Fitting a helical minibinder to a HEPN domain protein

A surface that mixes charged and oily side chains asks two things of a binder: cover the nonpolar groups, and give nearby charges a partner or leave them in water. The site considered here, on a HEPN domain-containing protein from Alphaproteobacteria, is such a surface, made of a glutamate-rich helix and its neighboring loops. None of these binders has been made or assayed, and every structure and binding effect is a prediction.

Target sequence: MEPFVIQRQGFELKISSIEEAAALEAIGILNSSELIAWAGHMLNNGQYTASIDTLDDTPETSPERAHRLFKAATAELGVGVRSLHDAAFTAARVIIQQIADEEIDTEAGCQFLCHNFSLNSSQVGAASKFSEELGMREFVFLEHEMCHARAALQHPVPYDPGPPEVIKQEILSEAQRWLNANT

Starting 65-residue binder: MRGYFKELFFLALEAVRTNDPEAWEELEDKKEEFKEWMKENGILDSEERDRLVDGYVDFTVAKYQ

Predicted structure:
């Protein structure tokens, strides 16, 4: 089955299984438009359930219904989310694997990873409470270092951690280390 | 020096997250420790050290609060 693709700022994320889609939905990454598009994608790939068919025809103005139908559809396909913790790990691995494989932009992917999977006083996602268990500390630091590196290119700053290219390589190395430690 | 910046980064995150007076005090203590380390090693002058260390921490706090 072809992967389902979602658009993010600076990259495209591939979702290659029903299990991955279920995990991403469980932690709040997929919006109602994306769930509806997922249903159409599943039908185009020969995967039919009554809930998929209904979800494909659901208006985008009904987000709660779209999420409910998605959960019903995955259950009909025999896929469930055992816990929010397991969903958070599965979802993080989807992004980290594509960073490590250089399938998505390193900087944008890291920023997205930190935004959705780390503690942030201005925004708390469903997966953020697992930030320590997910091993997000190094990604959070490297994302911050990238912010300084980008600022240093634009104007004089007190702290310059070096060129963005060096920090991108550190992010790639951390993605590989994380995958080795968690798979 | 990067080791000190990394320690400051995570102490700043903890202080912002908890808003605990002890966490803020630990952050301030680490800032002074880093400035003393730089002074002992002849790195920058006093004004430059303050601007570097305080600026780094202020930037971090502003980003995450």

Residues numbered above 100 here belong to the target, and the rest to the binder. Binder helix 1 faces the target from R137 to E145, while helix 3 lies against E143, H144, H148 and the loop carrying P158 and Y159. Each variant is compared with its parent, the best design so far.

The first variant swaps F to R at position 9 and Q to N at position 65, and it ranks far lower. F9, in helix 1, rests against V140, F141 and H144, whereas terminal Q65 only grazes S121. The variant has no reliable modelled placement. Putting a charge on a largely nonpolar patch is the likely cause, though the swaps are not separated.

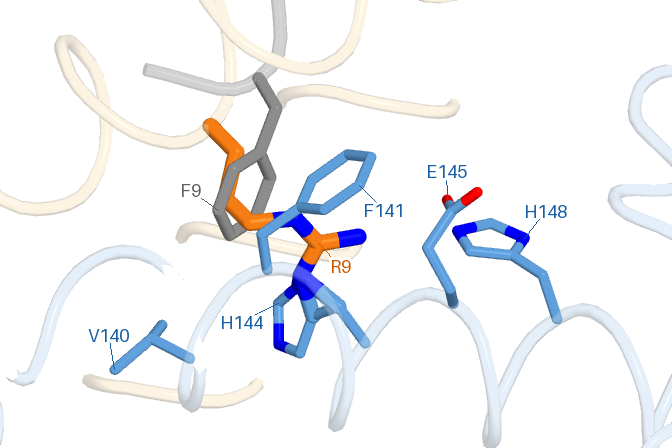
F to R at position 9 near target V140, F141 and H144, with the old side chain gray, the new one orange and target residues blue. These views use one predicted model apiece and draw its polar contacts as dashes; the text counts only contacts that most of the models share.

Swapping R to Q at position 17 leaves predicted binding about the same. This helix 1 arginine only brushes L119, and glutamine makes no consistent contact, so the charge appears to contribute little. The parent is kept.

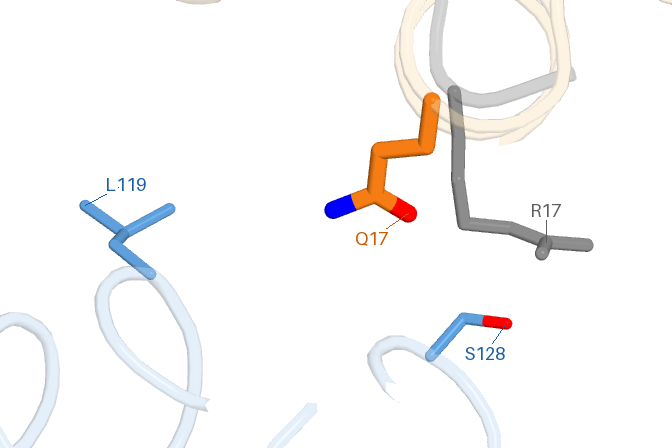
R to Q at position 17, with target L119 and S128.

With R to Y at both positions 17 and 51, the modelled interaction gets stronger. Y17 lies against N120 and A126. In helix 3, Y51 meets V157 and P158, where arginine had only skimmed the proline, while L52 loses its own P158 contact. Flat rings plausibly cover these loops better than flexible, charged chains, but either swap could supply the gain. This variant becomes the parent.

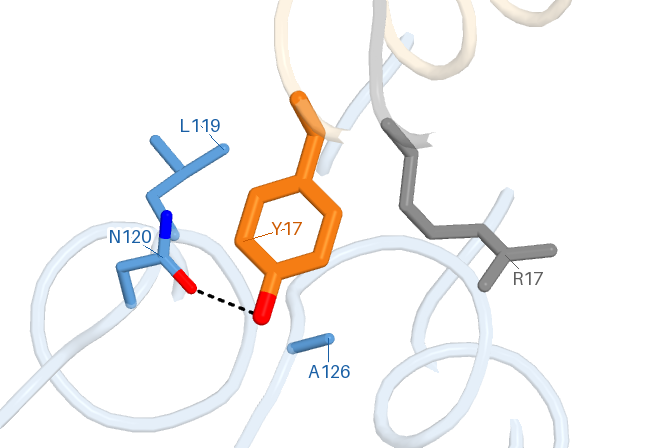
R to Y at position 17, with target L119, N120 and A126.

Changing F to L at position 59 is predicted to be damaging. The helix 3 phenylalanine sits against H144, C147 and H148, while leucine contacts P158 instead. Both are hydrophobic, so the ring's shape and reach probably matter along this stretch of target helix.

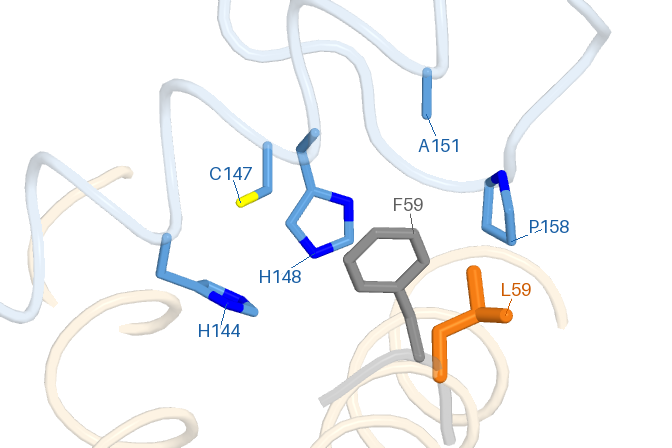
F to L at position 59, with target H144, C147, H148, A151 and P158.

A variant with Y to V at position 17 and F to T at position 59 also ranks lower. Valine trades N120 and A126 for V124 and G125, and threonine retains just a faint contact with H148. This fits a need for the ring at 59, although the valine may share the cost.

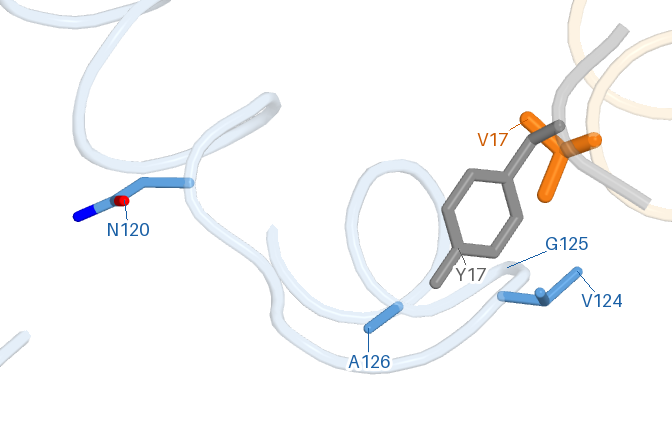
Y to V at position 17, with target N120, V124, G125 and A126.

Predicted binding is weaker after a swap of F to T at position 10. In helix 1, F10 leans on R137 and F141, and a phenyl ring suits both an arginine's flat end and another aromatic. The short threonine scarcely reaches R137, and a new contact between Y64 and H144 does not make up the loss.

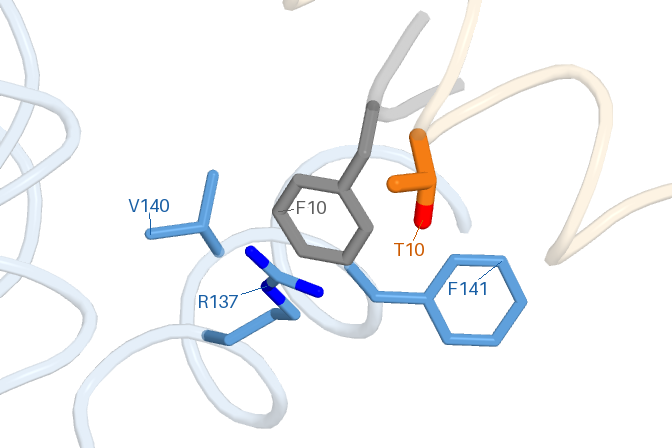
F to T at position 10, with target R137, V140 and F141.

F to L at position 10 is predicted to bind far worse. Leucine likewise loses F141 and only grazes R137, suggesting that hydrophobicity alone cannot replace the ring. The contacts do not explain why it fares worse than threonine.

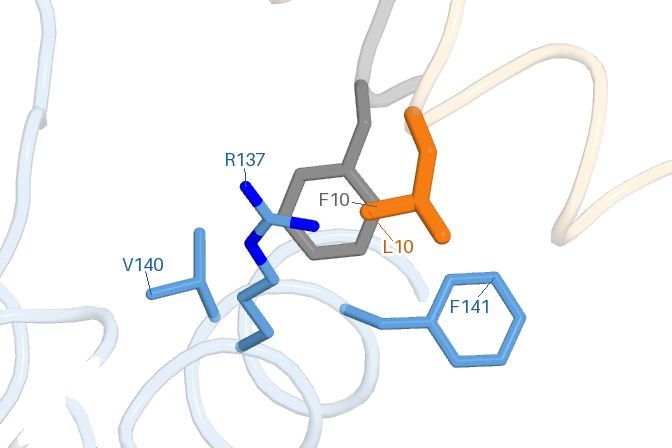
F to L at position 10, with target R137, V140 and F141.

Swapping K to R at position 63 is predicted to be advantageous. Near the end of helix 3, lysine forms a salt bridge with E143 and touches C147. Arginine keeps both and adds a hydrogen bond to H144, probably because its broad guanidinium group can serve neighboring partners at once. R63 is carried into the new parent.

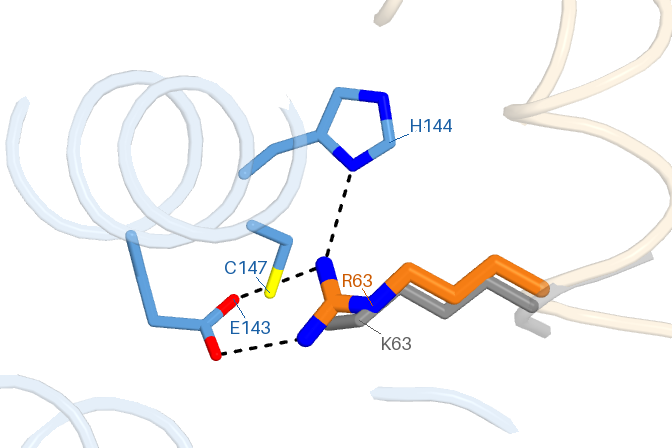
K to R at position 63, with target E143, H144 and C147.

When R to N at position 2 accompanies R to L at position 63, the modelled interaction gets much weaker. R2, at the start of helix 1, lies on F141 and forms salt bridges with E145 and E170, but asparagine only brushes F141 and E145. L63 keeps C147 while giving up E143 and H144. Losing charge pairs at both ends of the site likely explains the drop, in unknown proportions.

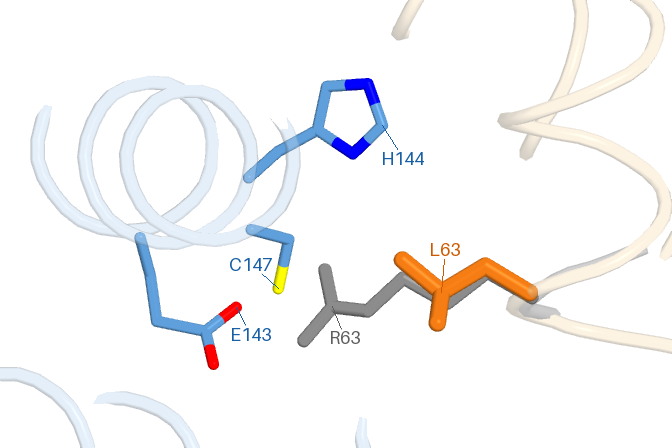
R to L at position 63, with target E143, H144 and C147.

Combining Y to F at position 51 with F to L at position 59 gives a variant that ranks lower. F51 holds P158 but loses V157. Leucine again moves to P158, abandoning H144, C147, H148 and A151, while Y56 gains contact with H144. Since the leucine swap was unfavorable alone, this says little about the hydroxyl of Y51.

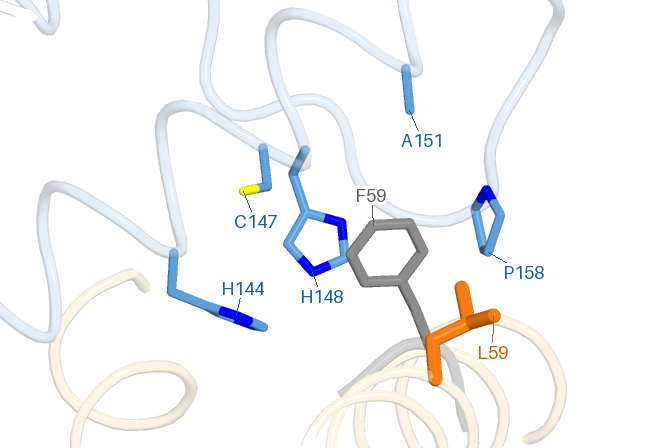
F to L at position 59, with target H144, C147, H148, A151 and P158.

With F to H at position 5 and F to L at position 10, predicted binding is much weaker. In helix 1, histidine preserves the contact F5 makes with Y159, while L10 keeps R137 but loses F141. L52 also shifts from Y159 to P158. The leucine swap was already very costly alone, so the histidine cannot be judged.

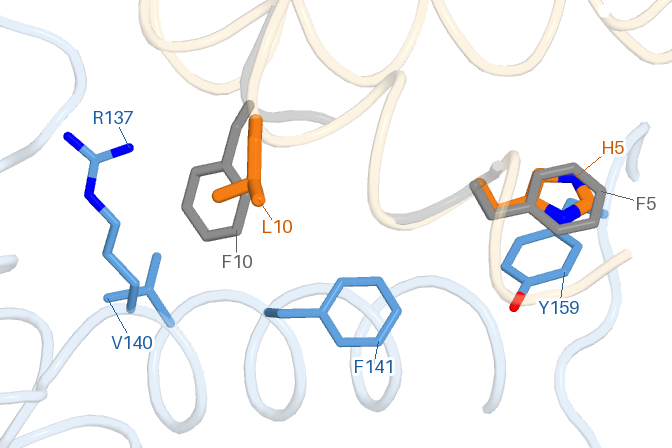
F to L at position 10 and F to H at position 5, with target R137, V140, F141 and Y159.

The variant carrying E to D at position 7 and F to L at position 9 is predicted to bind better. In helix 1, E7 has no stable partner, and D7 lightly touches R137. L9 meets V140, F141 and H144 just as the ring did. F10 moves from F141 to V140, and Y56 gains H144. A smaller hydrophobe may let its neighbors settle, but neither swap is tested alone. Both enter the parent.

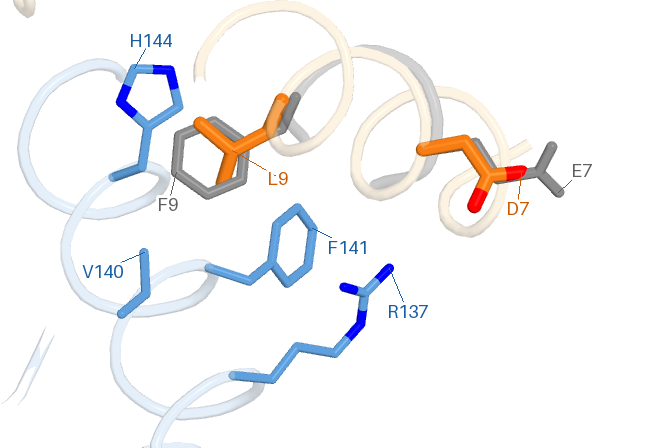
F to L at position 9 and E to D at position 7, with target R137, V140, F141 and H144.

Swapping Y to W at position 17 and L to Y at position 52 makes the modelled interaction weaker. Y17 only skims S121 in this parent, and tryptophan only skims L119. In helix 3, Y52 keeps the leucine's contact with Y159 and adds P158. The contacts offer no clear reason for the decline.

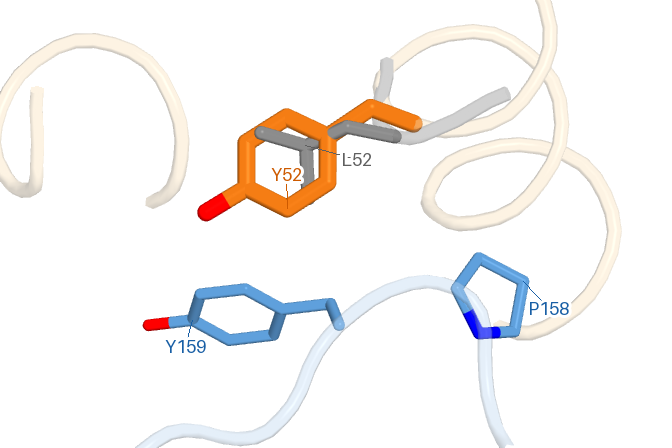
L to Y at position 52, with target P158 and Y159.

L to D at position 9, together with L to K at position 13, is predicted to be very damaging. Aspartate hydrogen bonds to H144 but lets go of V140 and F141. One helical turn along, L13 had only brushed V140, whereas lysine touches L119, hydrogen bonds to S131 and forms a salt bridge with E132. F5 gains F141, but F10 loses V140, and Y56 and T60 lose interactions with H144. The new polar contacts apparently cannot repay the disturbed packing, and both variants with a charge at 9 rank far lower.

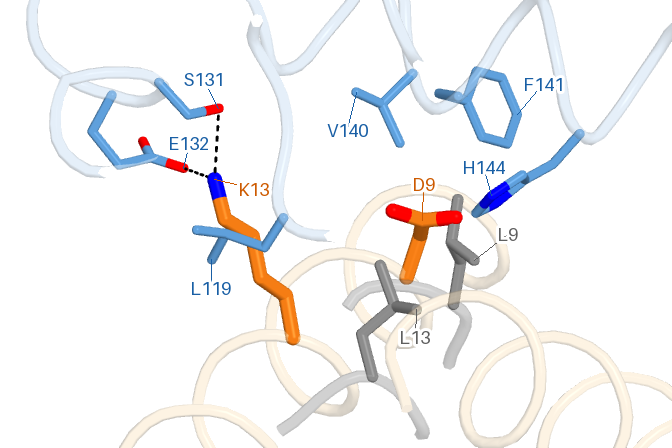
L to D at position 9 and L to K at position 13, with target L119, S131, E132, V140, F141 and H144.

A variant with Y to N at position 56 and Y to K at position 64 ranks far lower. In helix 3, Y56 spans H144, H148 and Y159, and Y64 also rests on H144. N56 hardly reaches H148, while K64 turns to S118 and N120, making hydrogen bonds to their backbone. The binder shifts, gaining contacts to Y159 and R137 but losing those of L9 with H144, F10 with V140 and Y51 with P158. One or both tyrosines probably help hold it in register.

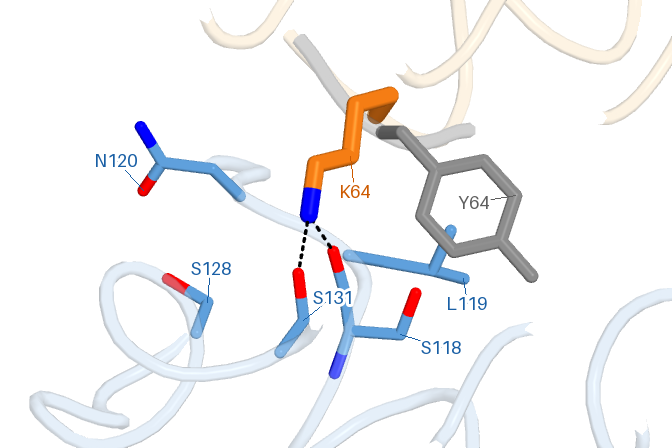
Y to K at position 64, with the old binder overlaid on the new pose, near target S118, L119, N120, S128 and S131.

The best design overall is the parent formed by the swaps at positions 7 and 9. It carries D7, L9, Y17, Y51 and R63, ranks far higher than the start, and has a confidently modelled interface.

Final sequence: MRGYFKDLLFLALEAVYTNDPEAWEELEDKKEEFKEWMKENGILDSEERDYLVDGYVDFTVARYQ

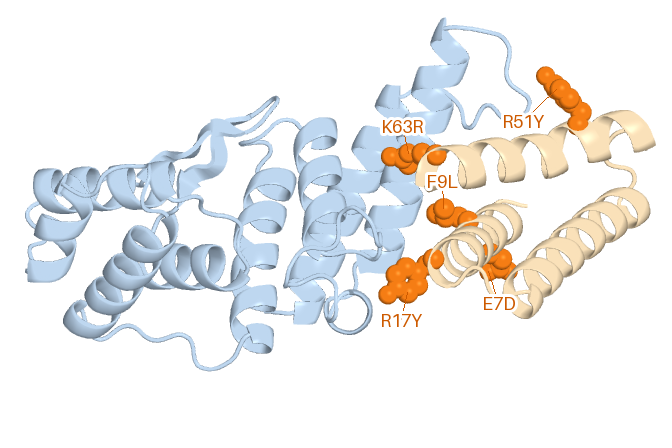
The final complex, with the target pale blue, the binder pale orange and side chains that differ from the start as orange spheres.

The predictions favor a nonpolar center flanked by positive charges. Position 9 suits a hydrophobe such as leucine against V140, F141 and H144. Single swaps support phenylalanine at 10 beside R137, phenylalanine at 59 along H144 to A151, and arginine at 63 for E143 and H144. Paired swaps, less decisively, support R2 near E145 and E170, Y56 and Y64 around H144, and tyrosines at 17 and 51, although Y17 makes little contact in the end. The modelled interface also uses F5 and L52 against Y159, K6 against E138, and T60 against H144. The changes to avoid are charge at 9, smaller side chains at 10, 56 or 59, removal of the flanking arginines, and polar contacts gained at the expense of central packing.